Biochemist: The target is a helix-turn-helix protein from Bacteroidota, a fold best known for binding DNA. The binder is an antibody Fv, numbered sequentially along each chain.
Target: MKEISSEEKRLLINLANRIKSLRIEKGYSNYEHFANDSGISRTQYGRYEQGDNLKFLTLCKVLDGLGITLKEFFSEGFDH
Starting design: VH: EVQLVESGGGLVQPDGSLRLSCAVSGYSISSGHYLNWIRQAPGKGLEWVASVGILGGAYYNPSVKGRITISRDDSKNTFYLQMNSLRAEDTAVYYCAREYGDDDSIFFDVWGQGTLVTVSS VL: DIQLTQSPSSLSASVGDRVTITCRASQSISVDGNNFLNWYQQKPGKAPKLLIYAASSLQSGVPSRFSGSGSGTDFTLTISSLQPEDFATYYCQQEYAYPLTFGQGTKVEIK

In silico complex, binder last:
């Protein structure tokens, strides 16, 4: 199993920050409440906001809960 | 073969401090598995203590929050549990356990043999 | 916090018996078809060993006489034909929410 590179870590941090900011913007001050409404375990969701890698389909579940498109989600914060 | 070996247990006085180590072999800890500490007081059940992930995000049982710090040193392939302000109820065998799984489930797939911490009265 | 209550706390059974252990969660630990409950076996003087994950998935190397079922708040570990080596304490554990918690354990003794 390969080590995660510095660039990969940066991408995971950006992903986590984007998810967290959009949850807050949607009006969920409590991440466990958002997780519950989105059909994701509280443990798993909390980790996504801390930089855990996740499967693409799991990200789609998060975006469904946020009510935004893939295009909107990736519109900022991921390109150099 | 993945192996976890705890060390650093022993006898300590109340309000004392102790640092436990979990030496990992068989994989690089920078590869992404969470590490958990679980303890078991003599004759009692299992209690989850703390978890730490690859980016250093840490989670603690409220029963130990503020007194215990989980950490990692990727260059030594080792995890640590720093325990401060120790109390009699902290007497237990301390296990480190590797977490495995995915977005649908997680579980502790590899355990060390444990190290005993005894807090004398 | 999510409490897990196991029943019974202890039992004695004969070799060949069917043994059932239940684990009840204080709130649902299932979401979107996933069950966030694991079962561990611990023999005296040894570290716990994973038996079942995701309520019903058998870990590699675990004998097929072990099975798990349930969802929501009610889960069951079954040993279809108890063997002498199954003398141990069994723990359920939830990973749905922090803090991660274990049941109090069920001690199985062989007559």
């Amino acid at each position: 199993m390969k080590e995660i590179s510095s660039e990969e870590k940066r991408l995971l941090i950006n992903l986590a920050n984007r998810i967290k900011s959009l949850r807050i913007e949607k009006g969920y001050s409590n991440y466990e409440h958002f997780a519950n409404d989105s059909g994701i375990s509280r443990t798993q969701y909390g980790r996504y906001e801390q930089g855990d890698n996740l499967k693409f389909l799991t990200l789609c579940k998060v975006l469904d809960g946020l009510g935004i498109t893939l295009k909107e989600f990736f519109s900022e914060g991921f390109d150099h | 073969e993945v192996q976890l070996v705890e060390s650093g247990g022993g006898l300590v006085q109340p309000d004392g401090s102790l640092r436990l180590s979990c030496a990992v072999s068989g994989y690089s800890i920078s590869s992404g598995h969470y590490l958990n500490w679980i303890r078991q007081a003599p004759g009692k059940g299992l209690e989850w203590v703390a978890s730490v992930g690859i980016l250093g995000g840490a989670y603690y049982n409220p029963s130990v929050k503020g007194r215990i710090t989980i950490s990692r040193d990727d260059s030594k392939n080792t995890f640590y549990l720093q325990m401060n302000s120790l109390r009699a109820e902290d007497t237990a065998v301390y296990y480190c356990a590797r977490e495995y799984g995915d977005d649908d489930s997680i579980f502790f797939d590899v355990w060390g043999q444990g190290t005993l911490v005894t807090v004398s009265s | 916090d999510i409490q897990l209550t196991q029943s019974p706390s202890s039992l004695s059974a004969s070799v060949g018996d069917r043994v059932t252990i239940t684990c009840r969660a204080s709130q649902s630990i299932s979401v979107d078809g996933n069950n966030f409950l694991n079962w561990y076996q611990q023999k005296p003087g040894k570290a716990p060993k994973l038996l079942i994950y995701a309520a019903s998935s058998l870990q590699s190397g675990v004998p097929s006489r072990f099975s798990g079922s349930g969802s929501g708040t009610d889960f069951t570990l079954t040993i279809s034909s108890l063997q002498p080596e199954d003398f141990a304490t069994y723990y359920c554990q939830q990973e749905y929410a922090y803090p991660l918690t274990f049941g109090q354990g069920t001690k199985v003794e062989i007559k």
How does the starting design sit?

Structural biologist: In the model, heavy-chain CDR-H1 and CDR-H2 cover the target's first residues and the stretch around Lys9, Arg47 and Asp52. CDR-H3 brings acidic residues to target Arg47 and Lys55, while the light chain lies along target residues 39 to 43. The labels we discuss come from computed interface scores, not measured affinities, and the structures are computed too.

Biochemist: Trial 1 pairs two light-chain swaps, valine 31 to leucine and tyrosine 98 to phenylalanine. Val31, in CDR-L1, packs against target Gly39 and Ile40. Tyr98, in CDR-L3, packs on target Thr43 and hydrogen-bonds to target Arg47. What happens?

Structural biologist: The pair scores below the starting design, which stays the current lead. Leu31 keeps the same neighbors. Phe98 still packs on Thr43 and now on Arg47, but without a hydroxyl it cannot keep the hydrogen bond, a plausible part of the loss.

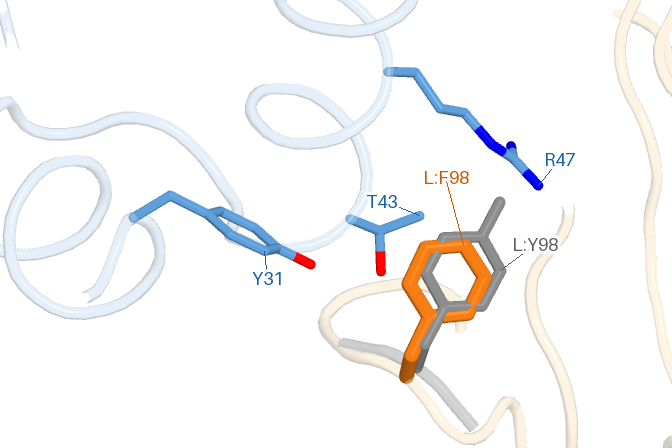
Light-chain tyrosine 98 to phenylalanine, old side chain gray and new one orange, with target Tyr31, Thr43 and Arg47 in blue. Throughout, dashed lines are the polar contacts of just the one model drawn; some don't hold up in repeat predictions, and the text doesn't count them.

Biochemist: Trial 2 swaps heavy-chain aspartate 103 to serine, light-chain glutamate 95 to arginine and light-chain tyrosine 96 to threonine. Asp103, in CDR-H3, hydrogen-bonds to target Thr58 and the backbone of Lys55. In CDR-L3, Glu95 offers a backbone hydrogen bond to target Thr43, and Tyr96 reaches target Asn36, Ser41 and Arg42.

Structural biologist: It comes out level, so the lead is unchanged. Ser103 touches only target Gln44. Arg95 gains a hydrogen bond to Gln44 but sits near Arg47, another positive charge. Thr96 keeps its backbone pairing with Arg42 and Thr43, yet loses Asn36. The contacts don't explain why so many losses cost so little.

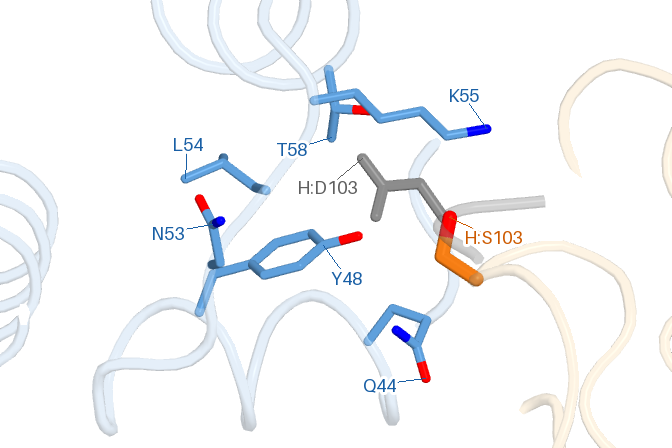
Heavy-chain aspartate 103 to serine, with target Gln44, Tyr48, Asn53, Leu54, Lys55 and Thr58.

Biochemist: Trial 3 has two heavy-chain swaps: isoleucine 54 to tyrosine in CDR-H2, where Ile54 packs on target Ile4, and isoleucine 106 to glutamate in CDR-H3, where Ile106 has only slight contact with target Thr43, Gln44 and Arg47.

Structural biologist: No real change in score, and the lead stands. Tyr54 still packs on Ile4. Glu106 forms a salt bridge with target Arg47 but also lies near the negative charge of target Asp52, which may offset the benefit.

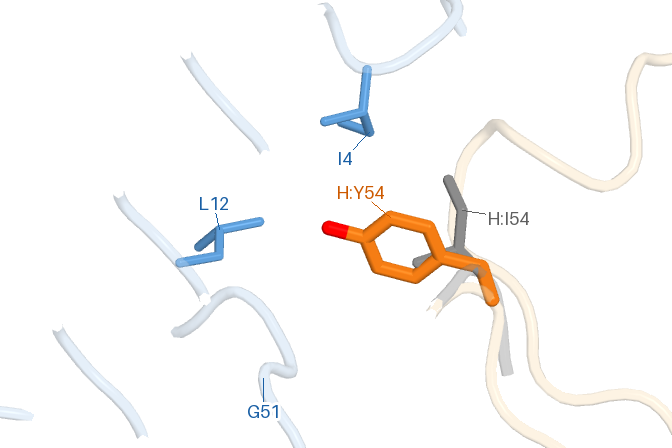
Heavy-chain isoleucine 54 to tyrosine, with target Ile4, Leu12 and Gly51.

Biochemist: Trial 4 combines heavy-chain serine 31 to asparagine, heavy-chain leucine 55 to tyrosine, and light-chain tyrosine 98 to phenylalanine again. Ser31, in CDR-H1, packs on target Met1; Leu55, in CDR-H2, packs on target Lys9 and Gly51.

Structural biologist: This trio is predicted to bind more weakly than the current lead. Asn31 gains a hydrogen bond to the backbone of Met1, but Tyr55 loses Lys9 and Phe98 again loses its hydrogen bond to Arg47. Those losses may outweigh the gain, though the swaps can't be separated.

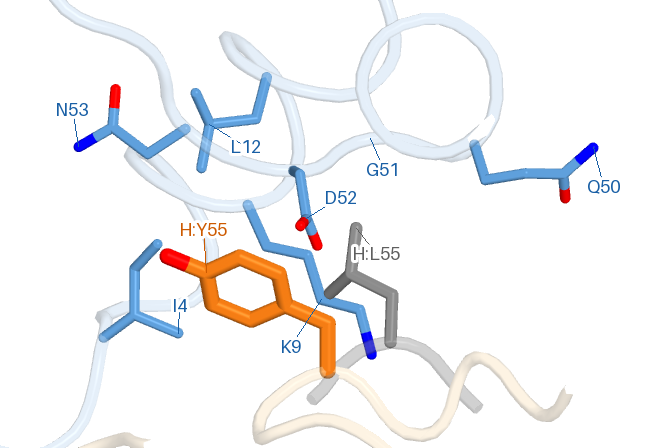
Heavy-chain leucine 55 to tyrosine, with target Ile4, Lys9, Leu12, Gln50, Gly51, Asp52 and Asn53.

Biochemist: In trial 5, both swaps are in CDR-H1: heavy-chain serine 30 to aspartate and tyrosine 34 to phenylalanine. Ser30 packs on target Glu3. Tyr34 packs on target Arg47 and Asp52 and hydrogen-bonds to Asp52.

Structural biologist: Its score falls below the lead's. Asp30 does make a salt bridge with target Lys9. Phe34 packs on Arg47, Gln50 and Asp52 but has no polar group for Asp52, and that may be what hurts.

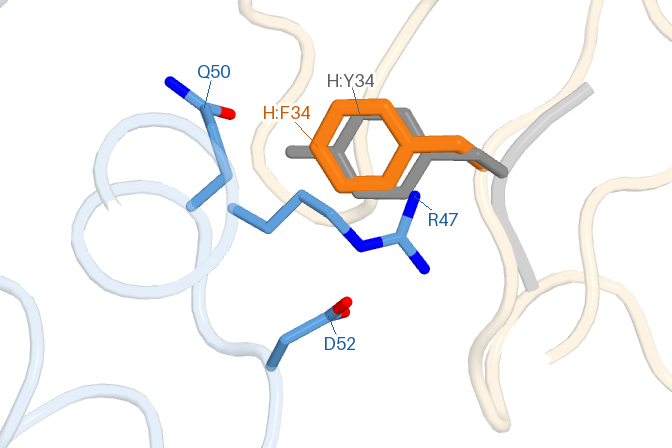
Heavy-chain tyrosine 34 to phenylalanine, the old binder laid onto the new pose, with target Arg47, Gln50 and Asp52.

Biochemist: Trial 6 returns to CDR-H1, with heavy-chain serine 31 to alanine and tyrosine 34 to arginine. The old contacts are as before: Met1 for Ser31, Arg47 and Asp52 for Tyr34.

Structural biologist: The pair scores above the starting design and becomes the current lead, so both swaps carry forward. Ala31 still packs on Met1. Arg34 forms a salt bridge with target Asp52 and a hydrogen bond to target Gln50. Opposite charge at Asp52 is the likeliest reason, even with Arg47 nearby.

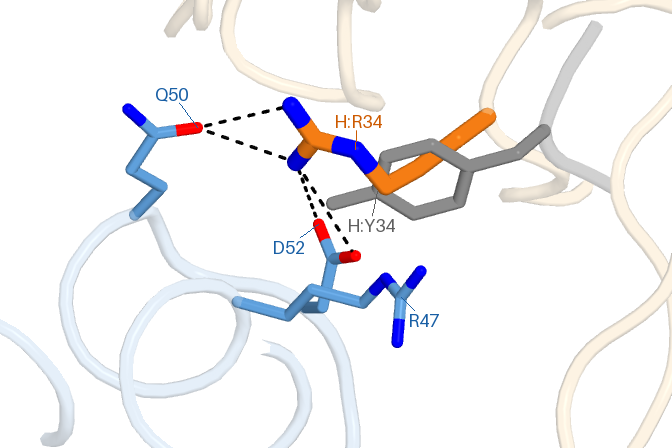
Heavy-chain tyrosine 34 to arginine, with target Arg47, Gln50 and Asp52.

Biochemist: Trial 7 takes that lead and swaps heavy-chain serine 30 to phenylalanine and light-chain tyrosine 98 to histidine. Ser30 now pairs backbone to backbone with target Ile4 as well as packing on Glu3; Tyr98 packs on Thr43.

Structural biologist: Predicted binding is far weaker, and the lead holds. Phe30 packs on target Lys9 and loses the pairing with Ile4. His98 gains a hydrogen bond to target Tyr31, but Arg34 loses its salt bridge with Asp52. Phenylalanine's bulk may disturb CDR-H1.

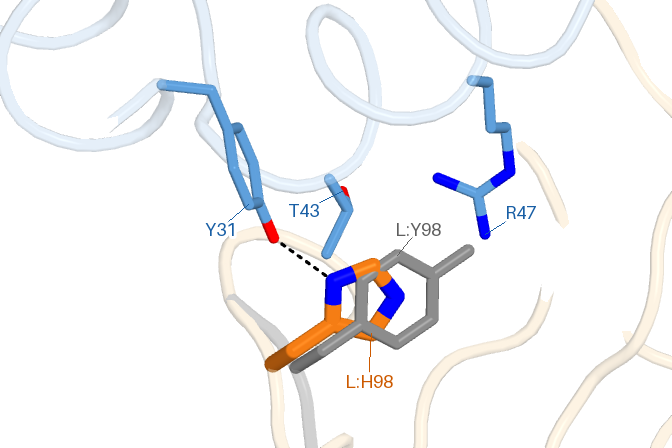
Light-chain tyrosine 98 to histidine, with target Tyr31, Thr43 and Arg47.

Biochemist: Trial 8 tests heavy-chain arginine 34 to lysine, along with heavy-chain serine 105 to alanine in CDR-H3. Arg34 holds target Asp52 and Gln50; Ser105 only grazes target Gln44.

Structural biologist: The result is worse than the current lead. Lys34 keeps the salt bridge with Asp52 but loses the hydrogen bond to Gln50, so positive charge alone may not be enough. Ala105 makes no more contact than serine did.

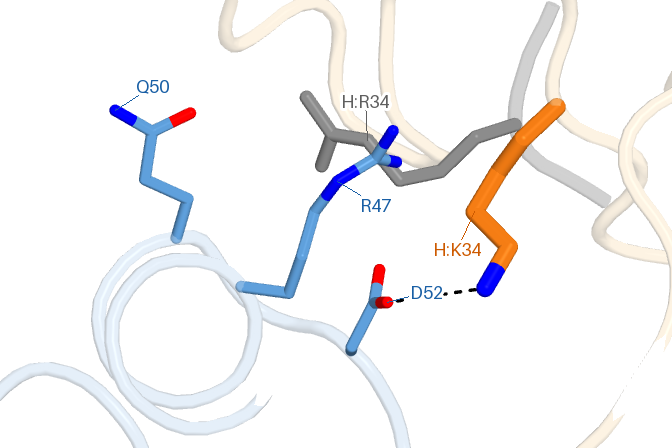
Heavy-chain arginine 34 to lysine, with target Arg47, Gln50 and Asp52.

Biochemist: Trial 9 swaps heavy-chain leucine 55 to methionine, heavy-chain tyrosine 59 to serine and light-chain tyrosine 96 to aspartate. Leu55 packs on target Lys9, Ile13 and Gly51. Tyr59, in CDR-H2, hydrogen-bonds to the backbone of target Gly46 and packs on Gly46 and Gln50. Tyr96 still touches Asn36, Ser41 and Arg42.

Structural biologist: The score is on a par with the lead, which stays. Met55 keeps its neighbors and adds target Leu12. Ser59 drops Gly46 but hydrogen-bonds to Gln50. Asp96 gives up Asn36 for a salt bridge with Arg42 and a hydrogen bond to Ser41. Gains and losses may cancel.

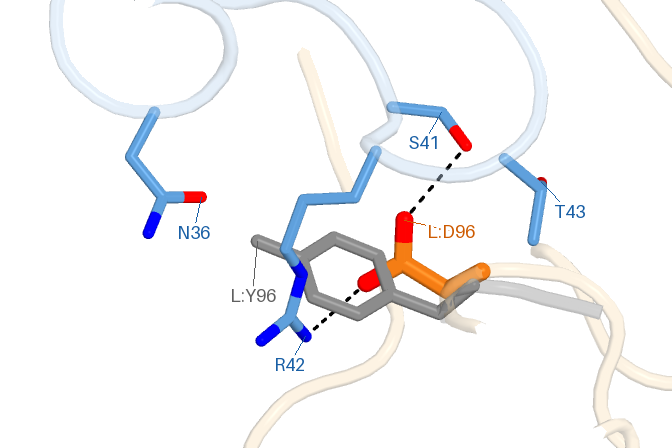
Light-chain tyrosine 96 to aspartate, with target Asn36, Ser41, Arg42 and Thr43.

Biochemist: Trial 10 swaps heavy-chain aspartate 102 to leucine and light-chain phenylalanine 36 to isoleucine. Asp102, in CDR-H3, has a salt bridge with target Lys55 and a backbone hydrogen bond to Gln44. Phe36, in CDR-L1, packs on target Ser41.

Structural biologist: Together they score below the current lead. Leu102 packs on target Leu54 and Lys55 but cannot answer the lysine's charge, a likely cost. Ile36 has almost no contact with Ser41, so it may contribute too.

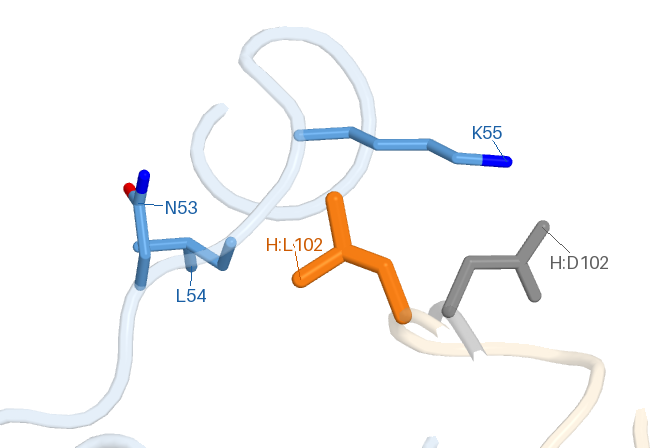
Heavy-chain aspartate 102 to leucine, with target Asn53, Leu54 and Lys55.

Biochemist: Trial 11 has heavy-chain arginine 34 to asparagine, light-chain valine 31 to leucine, and light-chain alanine 97 to aspartate. Arg34 holds Asp52 and Gln50, Val31 packs on Gly39 and Ser41, and Ala97, in CDR-L3, packs on Arg42.

Structural biologist: A large drop, so nothing carries forward. Asn34 hardly reaches Arg47 or Asp52, and losing the charged contact probably matters. Leu31 packs well enough. Asp97 forms a salt bridge with Arg42 but sits near target Glu32, a like charge.

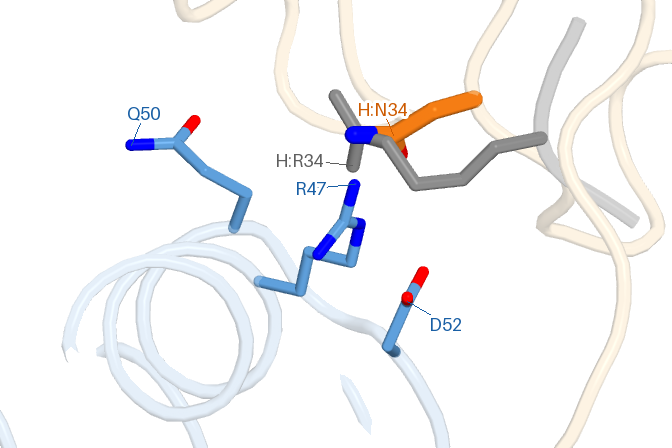
Heavy-chain arginine 34 to asparagine, with target Arg47, Gln50 and Asp52.

Biochemist: Trial 12 swaps heavy-chain glycine 57 to threonine in CDR-H2 and serine 105 to arginine in CDR-H3. Gly57 has slight contact with target Gln50, and Ser105 with Gln44.

Structural biologist: It is predicted to bind much more weakly than the lead. Yet Thr57 packs on Gln50 and hydrogen-bonds to both its side chain and its backbone, while Arg105 makes only slight contact with Gln44 and Arg47. The contacts don't account for so large a fall.

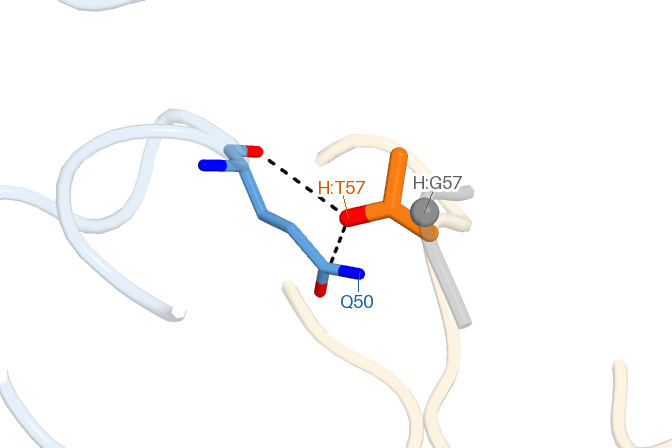
Heavy-chain glycine 57 to threonine, with target Gln50.

Biochemist: Trial 13 swaps heavy-chain arginine 98 to aspartate, heavy-chain aspartate 103 to asparagine and light-chain tyrosine 98 to leucine. Heavy-chain Arg98 is barely in contact with target Met1. Asp103 hydrogen-bonds to target Tyr48, Thr58 and the backbone of Lys55. Light-chain Tyr98 packs on Thr43.

Structural biologist: Again the score is far below the lead's. Asn103 keeps only its packing on target Leu54, so losing the aspartate's charge may matter here. Heavy-chain Asp98 has no steady target contact, and light-chain Leu98 stays on Thr43. The three can't be untangled.

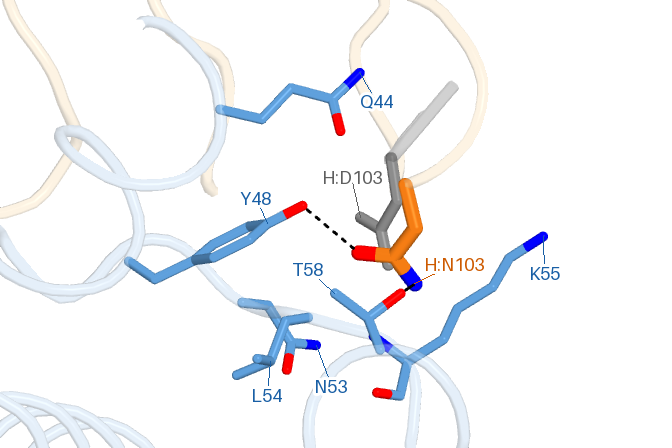
Heavy-chain aspartate 103 to asparagine, with target Gln44, Tyr48, Asn53, Leu54, Lys55 and Thr58.

Biochemist: Trial 14 changes both neighbors in CDR-H3: heavy-chain aspartate 102 to leucine and aspartate 103 to isoleucine. Between them they hold Gln44, Tyr48, Lys55 and Thr58.

Structural biologist: Much worse than the current lead, and the model is too uncertain to read any new contacts. A reasonable inference is that two greasy side chains cannot replace two acids beside Lys55.

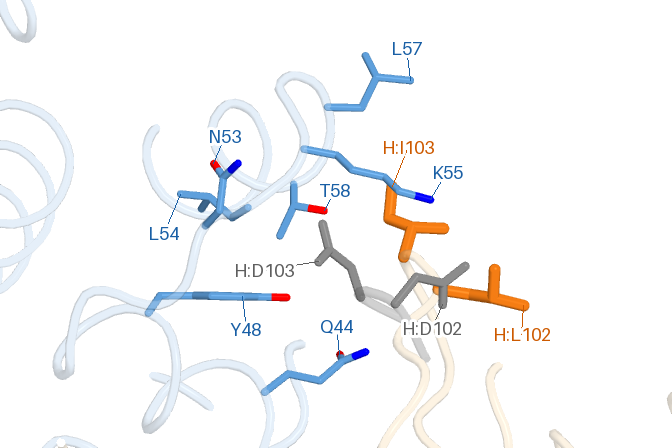
Heavy-chain aspartate 102 to leucine and aspartate 103 to isoleucine, with target Gln44, Tyr48, Asn53, Leu54, Lys55, Leu57 and Thr58.

Biochemist: Trial 15 swaps heavy-chain glycine 57 to histidine, light-chain aspartate 32 to serine and light-chain tyrosine 96 to aspartate. Gly57 barely meets Gln50, Asp32 in CDR-L1 has a salt bridge with target Lys61, and Tyr96 touches Asn36, Ser41 and Arg42.

Structural biologist: This one scores above the lead and replaces it, with all three swaps kept. His57 packs on Gln50. Ser32 trades the salt bridge for a hydrogen bond to the backbone of Gly39. Asp96 pairs its charge with Arg42 and hydrogen-bonds to Ser41, which probably helps, though no trial isolates it.

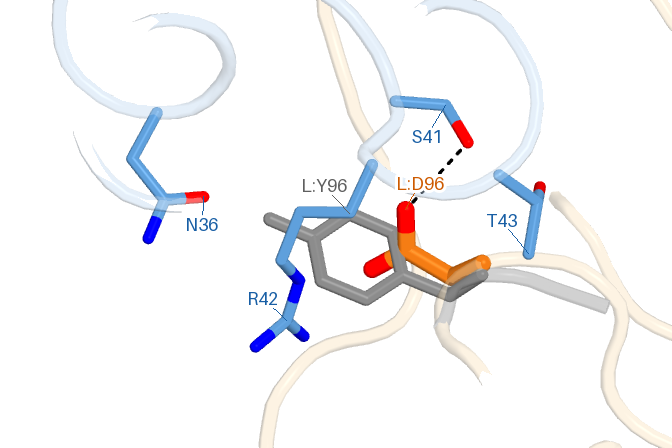
Light-chain tyrosine 96 to aspartate, with target Asn36, Ser41, Arg42 and Thr43.

Biochemist: Trial 16 builds on that with three heavy-chain swaps: serine 28 to histidine, serine 30 to phenylalanine and tyrosine 59 to threonine. Ser28, in CDR-H1, just meets Glu3; Ser30 packs on Glu3 and pairs with the backbone of Ile4; Tyr59 holds Gly46 and Gln50.

Structural biologist: The score falls far below the lead, which is unchanged. His28 and Phe30 make only slight contact, and Thr59 hydrogen-bonds to Gln50 but loses Gly46. The salt bridge between heavy-chain Asp74 and target Lys9 goes too. Bulk in CDR-H1 may be to blame, but the swaps came together.

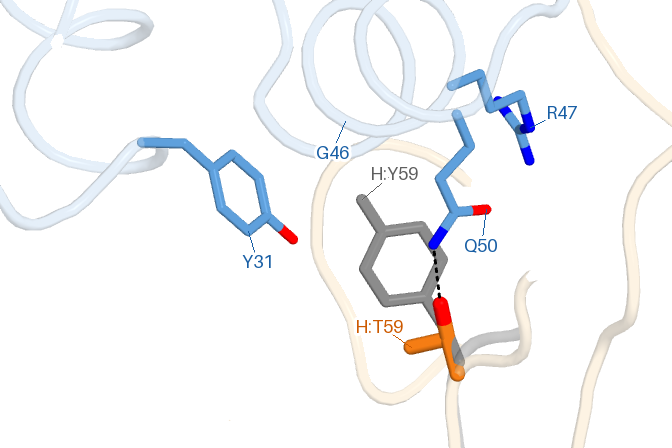
Heavy-chain tyrosine 59 to threonine, with target Tyr31, Gly46, Arg47 and Gln50.

Biochemist: Which design is best overall, then?

Structural biologist: The one from trial 15, which is predicted to bind far more tightly than the start. It carries heavy-chain Ala31, Arg34 and His57, and light-chain Ser32 and Asp96.
Final design: VH: EVQLVESGGGLVQPDGSLRLSCAVSGYSISAGHRLNWIRQAPGKGLEWVASVGILGHAYYNPSVKGRITISRDDSKNTFYLQMNSLRAEDTAVYYCAREYGDDDSIFFDVWGQGTLVTVSS VL: DIQLTQSPSSLSASVGDRVTITCRASQSISVSGNNFLNWYQQKPGKAPKLLIYAASSLQSGVPSRFSGSGSGTDFTLTISSLQPEDFATYYCQQEDAYPLTFGQGTKVEIK

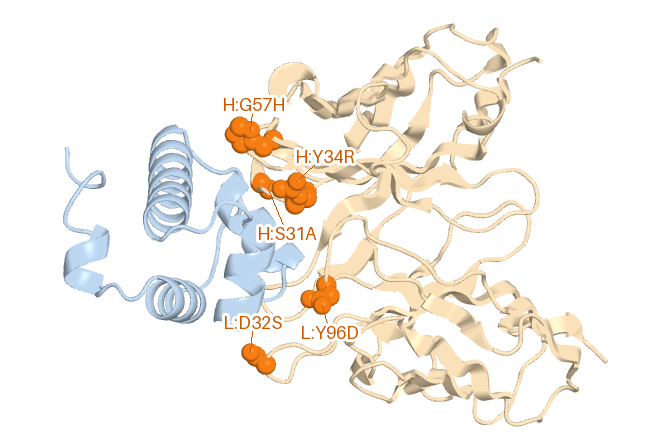
The whole final complex, target pale blue and binder pale orange, with the side chains that differ from the start as orange spheres.

Biochemist: What does this target want from a binder?

Structural biologist: The predictions favor matching its charges. At heavy-chain 34, arginine suits Asp52 and Gln50; phenylalanine, lysine and asparagine all appear in losing trials. Heavy-chain 102 and 103 favor acids near Lys55, and leucine or isoleucine there is best avoided. The case at 103 is less firm, since serine came out level in the starting design. Light-chain 96 favors aspartate facing Arg42, level in one trial and better in another.

Other positions want shape or polarity. Light-chain 98 favors tyrosine, as phenylalanine, histidine and leucine appear only in losing trials, always with other swaps. Heavy-chain 30 favors a small serine: phenylalanine accompanies two large drops, and aspartate a plain one. Heavy-chain 59 is less clear, with serine level but threonine in a large drop. At heavy-chain 57, histidine is in a winning trio and threonine in a losing pair, so contact with Gln50 alone is no guide. Avoid, too, placing a charge beside its like, as near Arg47 or Glu32, unless a strong partner is also in reach.